Designing a minibinder against a Nocardia ricin B lectin domain-containing protein

The target is a ricin B lectin domain-containing protein from Nocardia, possibly just one domain of it.

Target sequence: MIVSAVAGTVVGAAPAQAEFAYWLMYNRGNGQCMTIENDPHNAVGGTARFAPCNANDRRQWWLRATTGPDTIAFSTHDLTRGKHQCIENAAGGWGLAFLGDCDSGNYKQNFTLEYVFFPDGKASTVYKAALDTRRLSVPSAAGTSYVTIRDGFANEDARMQWDQLPTP

Starting binder sequence: LKGVDRSKFTDEELVILELIDDAENYLAKGGKGLDEKQQKISYRLLKDSLKKAKKSPNFSDEIIETMKNLLKEMKKDGKKRFGQ

The predicted pose of the binder on its target:
């Protein structure tokens, strides 16, 4: 890959990794960006939410961290109790996108990428939960504050289509 | 939520219906799939959703009673599996 989005380039220090691109994760279905729930007193856990996109709000900054040959996780910028949080799928059919301590060995934090191509040559990304049929999504077309991991979408459904927007 | 006509609900209300569906599916599977923190968060969200649903004319008494029963069952689930 000629794009050097990989953490820890040949210059290895964690502060050097502060040059990694964090992105807002914009959903085409509701026109909003994924954000963490602001609960300073909670343990690991909470849910991902939507908010109007604000590139200066670090709660909306996500790193697509490589976790395997074709998988990524969504890691928060800020720490909760000293640890980055990752989007985590719950087993058992519950459709909320939970947050948990990032753990590369936890497949419930892994997503594969699928692309949707538009007639104008642009593309959007669909994030399918690893070992699952469900996709990171909006539960309805508008007005929702909860990010979900669910299925039942038609292939062209904007509610599962995500774009990366720049941070400062 | 079998037989419910979803065309009359607002987007926020449709999210509540999805949370009800999730809770029903979770309980039908014997409470598998949520850890303790996730179960507590999900219970709180469903409880808050009941408060909103009670204020809406779109949620029939039957749906409200379903939500109340689901909350009772989720509380039992939390006690059984995690000791609260």

Every structure and binding effect here is a computed prediction, not a measurement.

What does Asp11Phe + Asp22Leu do to the starting binder? Computed binding goes down sharply, and the mutant has no reliable docked position. Both aspartates sit in helix 1 and hydrogen-bond to the target backbone, Asp11 at Ala142 and Asp22 at Gly95. Hydrophobic side chains cannot make those bonds, a plausible cause, though either mutation could be responsible. The starting design remains the incumbent.

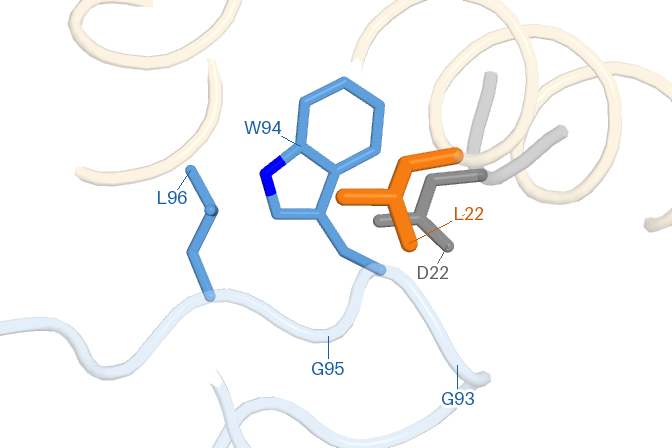
Asp22Leu near target Trp94 and Gly95, with the old side chain gray, the new one orange and target residues blue. Dashes in these pictures mark polar contacts in a single prediction; the description keeps to bonds found in a majority of the models.

How does Asn25Glu + Lys29Arg + Lys37Leu fare? It is predicted to be harmless, but no improvement, so the incumbent stays. In helix 1, Glu25 settles against target Gly93, and Arg29 meets target Gly92 as the lysine did. In helix 2, position 37 only grazes target Val44 with either side chain.

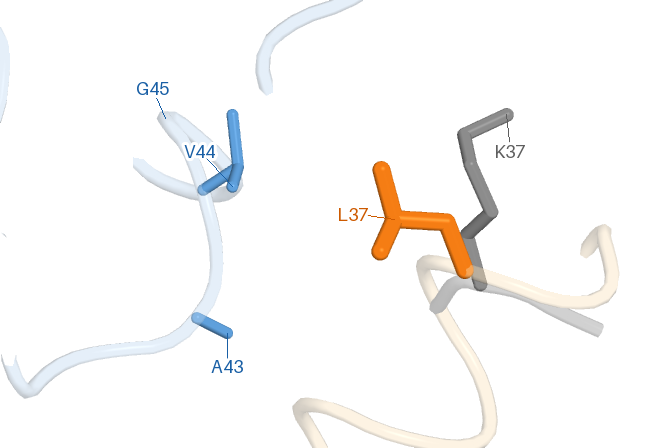
Lys37Leu beside target Ala43, Val44 and Gly45.

What about Ala23Gly + Tyr26Phe + Gln38Arg? This mutant is expected to be a weaker binder and is dropped. Arg38, in helix 2, gains a salt bridge with target Glu88, and Phe26 keeps the tyrosine's contact with target Trp94. Gly23, however, nearly loses touch with that tryptophan. Removing a methyl group and putting flexible glycine into a helix may outweigh the new charge pair.

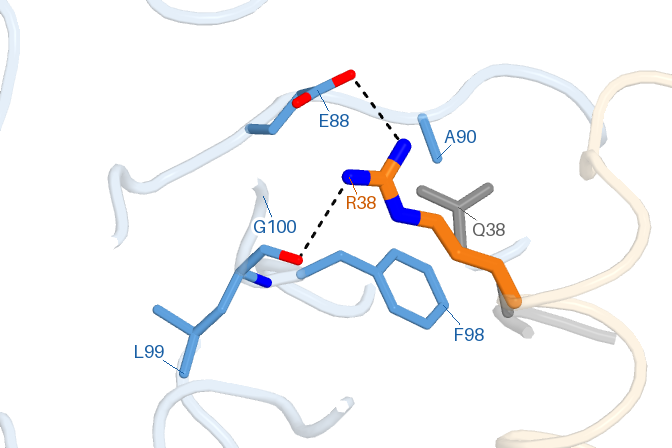
Gln38Arg among target Glu88, Phe98 and Leu99.

What happens with Glu18Ala alone? The mutant is less likely to bind, by the model, and is set aside. Glu18, in helix 1, lies against target Pro139; with alanine, the binder cannot be placed with confidence. The glutamate's reach, its charge or both seem to matter.

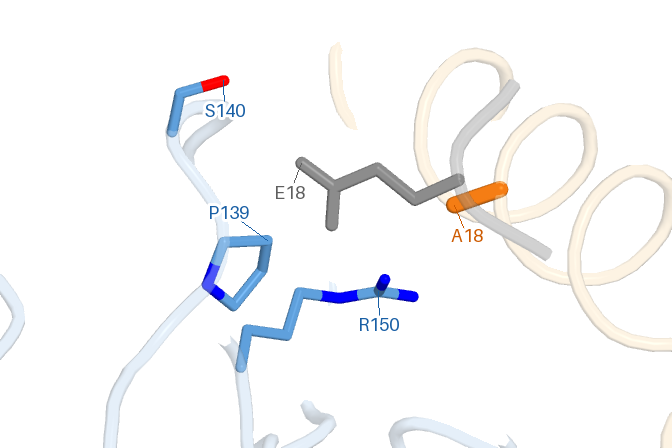
Glu18Ala near target Pro139, Ser140 and Arg150.

Does Leu19Tyr + Tyr26Leu + Lys29Arg change the prediction? Computed binding holds about level, and the incumbent stands. Leu19 rests on target Leu96, whereas the larger tyrosine brushes several residues without settling on any. Leu26 still covers target Trp94, suggesting that position 26 needs no aromatic ring, and Arg29 again meets target Gly92.

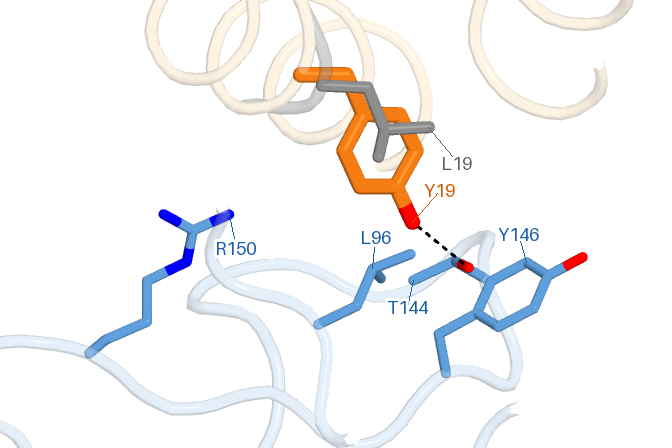
Leu19Tyr among target Leu96, Thr144, Tyr146 and Arg150.

What comes of Asp11Asn + Leu45Val? Computed binding goes up, and this mutant becomes the incumbent. Asn11 keeps the hydrogen bond to the backbone of target Ala142 while shedding a charge. In helix 2, Leu45 contacts target Tyr146, and the shorter valine touches both Tyr146 and Leu96. It may fit this hydrophobic patch better, but the two mutations share the credit.

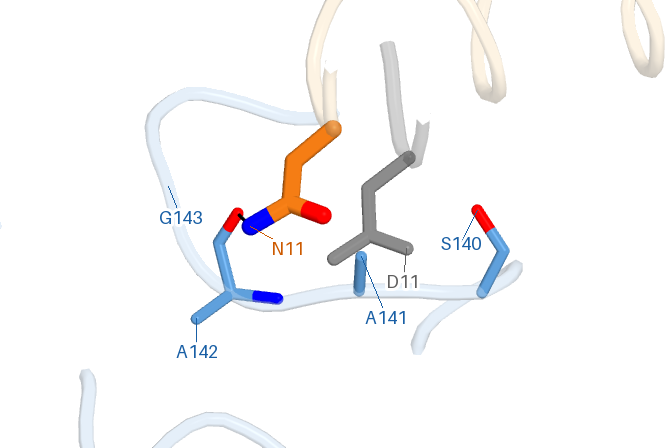
Asp11Asn beside the target loop from Ser140 to Gly143.

How does the model treat Gln38Phe + Ser42Val? The pair is predicted to be very harmful and is rejected. In the incumbent's helix 2, Gln38 hydrogen-bonds to target Glu88 and lies on target Phe98, while Ser42 sits against target Trp94. The mutant has no convincing bound arrangement. Lost hydrogen bonding or crowding could explain why making both positions hydrophobic fails.

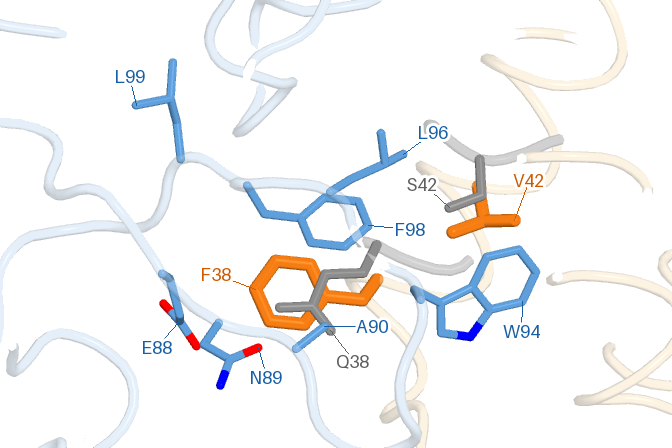
Gln38Phe + Ser42Val near target Glu88, Trp94 and Phe98.

What is the effect of Met74Phe, in helix 3? The mutant is expected to be a stronger binder and takes over as incumbent. Both side chains touch target Trp94, but a rigid aromatic ring probably supports the tryptophan better than flexible methionine. Elsewhere, binder Glu18 gains contact with target Ser140, and binder Gln38 with target Asn89 and Ala90.

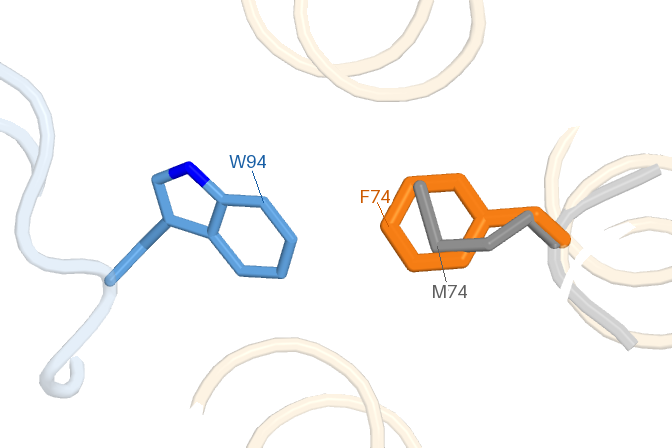
Met74Phe next to target Trp94.

And Leu34Gly, in the loop between helices 1 and 2? Computed binding goes down steeply, so the leucine stays. Leu34 bridges target Trp94 and Phe98, while glycine merely skims target Ala91. Binder Tyr26 also leaves Trp94, binder Leu19 leaves Leu96, and binder Gly33 loses its backbone hydrogen bond to target Ala91. The leucine appears to hold this whole region in place.

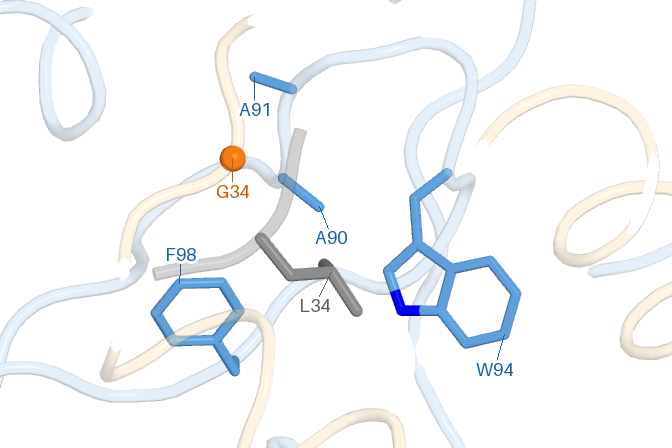
Leu34Gly near target Ala91, Trp94 and Phe98.

What does Val15Asp + Lys37Arg + Arg44Leu bring? The combination is predicted to be helpful, and all three mutations enter the incumbent. In helix 1, Val15 only leans on target Pro139 and Gly143; Asp15 keeps those contacts and hydrogen-bonds to the target's Thr144 backbone and Ser145 backbone and side chain. Lys37 lies near the like-charged target Arg81, whereas Arg37 pairs with target Glu88 and bonds to the backbone of target Leu99. In helix 2, Leu44 gives target Val44 a hydrophobic partner where arginine hardly reached it. Each could contribute.

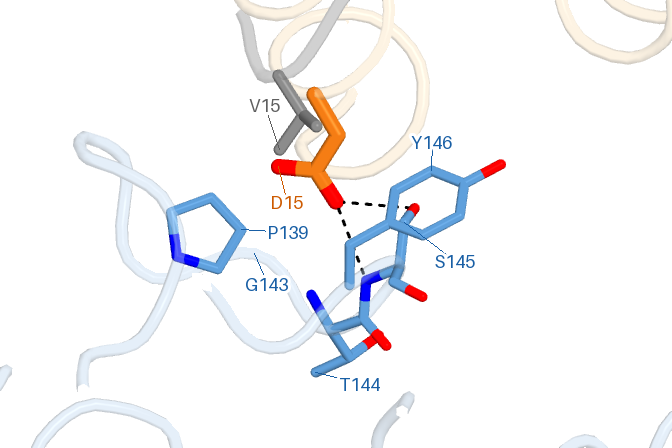
Val15Asp beside target Pro139, Gly143, Thr144 and Ser145.

Where does Asp15Asn + Val45Ile + Asp48Glu lead? The mutant is less likely to bind, by the model, and is not kept. Asn15 loses the hydrogen bonds to target Thr144 and Ser145, perhaps because an amide accepts them less well than a carboxylate. Ile45 keeps target Tyr146 but loses target Val44 and Leu96. Glu48, in helix 2, also gives up the aspartate's contact with target Val44.

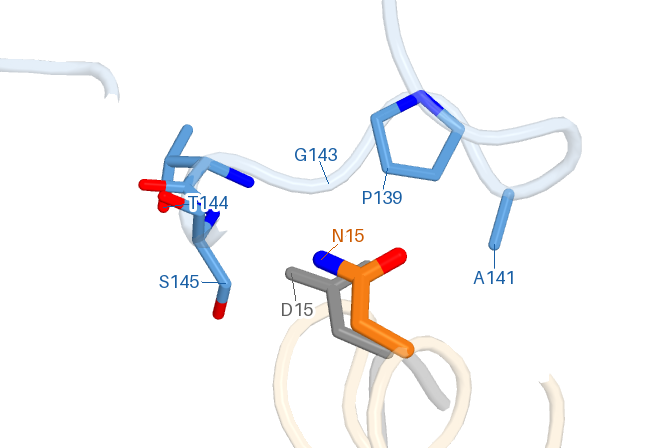
Asp15Asn near target Pro139, Thr144 and Ser145.

What if Asn11Asp restores the original residue? Computed binding goes down, so Asn11 stays. By now the asparagine only grazes target Ala141 and Gly143, and aspartate actually sits closer against Ala141. Yet binder Glu18 loses contact with target Pro139 and Ser140. Another negative charge near binder Asp15 may unsettle this end of helix 1.

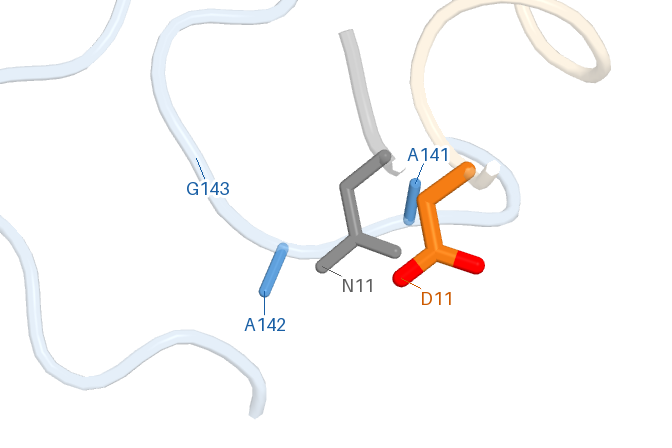
Asn11Asp beside target Ala141, Ala142 and Gly143.

How does Glu18Tyr + Leu44Val + Asp48Ser compare? It is expected to be a weaker binder than the incumbent and is discarded. Glu18 now hydrogen-bonds to target Ser140 and forms a salt bridge with target Arg150. Tyrosine lies against target Pro139 and Arg150 but makes neither polar interaction, a likely cost. The binder's new Val44 still meets the target's Val44, while Ser48 makes no lasting contact.

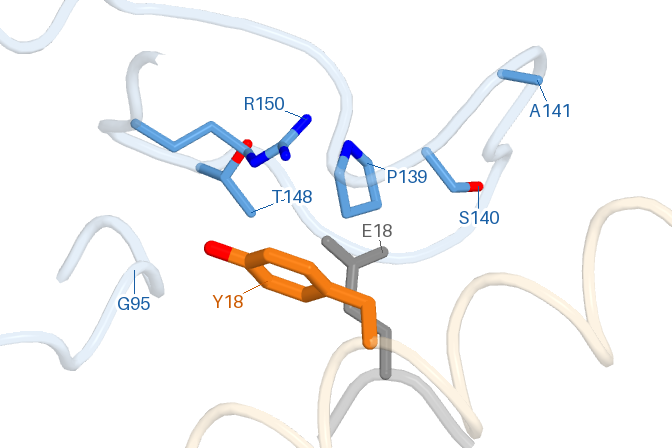
Glu18Tyr among target Pro139, Ser140 and Arg150.

What follows from Leu14Phe + Ile41Val? The pair is predicted to be harmful, leaving the incumbent in place. In helix 1, Phe14 loses the leucine's contact with target Ala141, and neighboring Asp15 loses its bonds to the target backbone, which may account for the decline. In helix 2, Val41 touches target Gly46 and Phe98 just as isoleucine does, though with less bulk.

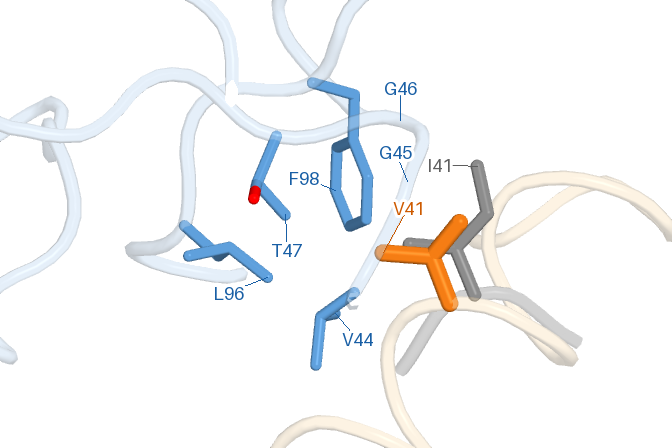
Ile41Val near target Gly46 and Phe98.

What does the model make of Leu14Asp + Ser42Glu + Asp48Glu? Computed binding is essentially unchanged, and the mutations are not adopted. Asp14 keeps the contact with target Ala141, and Glu42 adds a hydrogen bond to target Trp94, although binder Ala23 slips off that ring. Glu48 gains a salt bridge with target Arg49 but approaches the like-charged target Glu37. Gains and costs may cancel.

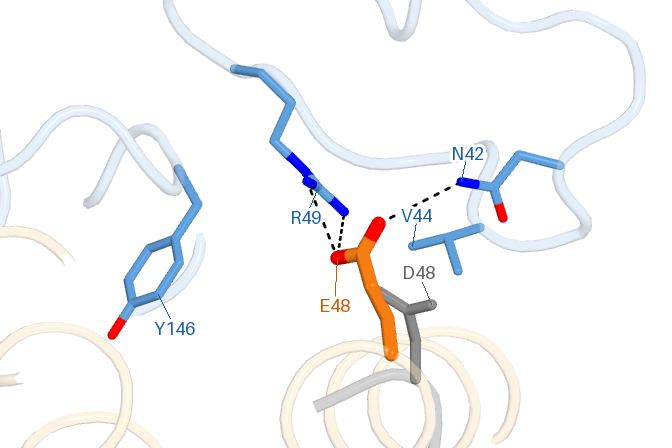
Asp48Glu near target Val44, Arg49 and Tyr146.

What about Asn11Met + Glu18His? Computed binding goes down, and the incumbent is retained. Met11 reaches target Ser140, but His18 only brushes target Pro139 and Arg150, without the glutamate's hydrogen bonds or salt bridge. Binder Leu14 and Asp15 also lose contacts with the same target loop. As with alanine and tyrosine, removing the carboxylate at position 18 is a likely cause.

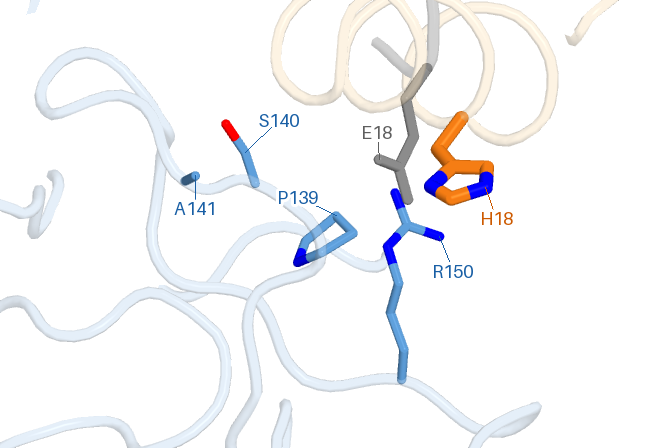
Glu18His near target Pro139, Ser140 and Arg150.

The best design overall carries Asp11Asn + Val15Asp + Lys37Arg + Arg44Leu + Leu45Val + Met74Phe. It is expected to be a much stronger binder than the starting design, and its interface is modelled with confidence.

Final binder sequence: LKGVDRSKFTNEELDILELIDDAENYLAKGGKGLDERQQKISYLVLKDSLKKAKKSPNFSDEIIETMKNLLKEFKKDGKKRFGQ

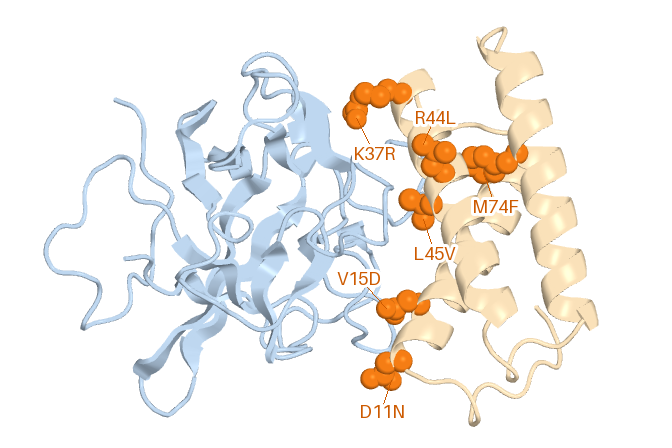
The final complex, with the target pale blue, the binder pale orange and side chains that differ from the start as orange spheres.

The predictions favor a close, largely hydrophobic cradle for target Trp94 and Phe98. Binder Leu34 spans both, Phe74 does better than methionine against the tryptophan, and Ala23, Tyr26 and Ile41 complete the packing, with leucine tolerated at 26. Nearby, binder Leu19, Leu44 and Val45 cover the patch formed by target Val44, Leu96 and Tyr146.

Around this core, the predictions favor well-placed polar groups. Binder Asp15 and Glu18 hydrogen-bond to the target loop from Pro139 to Ser145, Glu18 and Asp22 pair with target Arg150, and Arg37 and Gln38 engage target Glu88. Binder position 11 does better with neutral asparagine than with aspartate. The changes to avoid are glycine at 34, replacing Glu18, and hydrophobic swaps at the polar pairs 11 and 22 or 38 and 42. Glycine at 23, phenylalanine at 14, asparagine at 15 and isoleucine at 45 are also suspect, though each appears only alongside other mutations.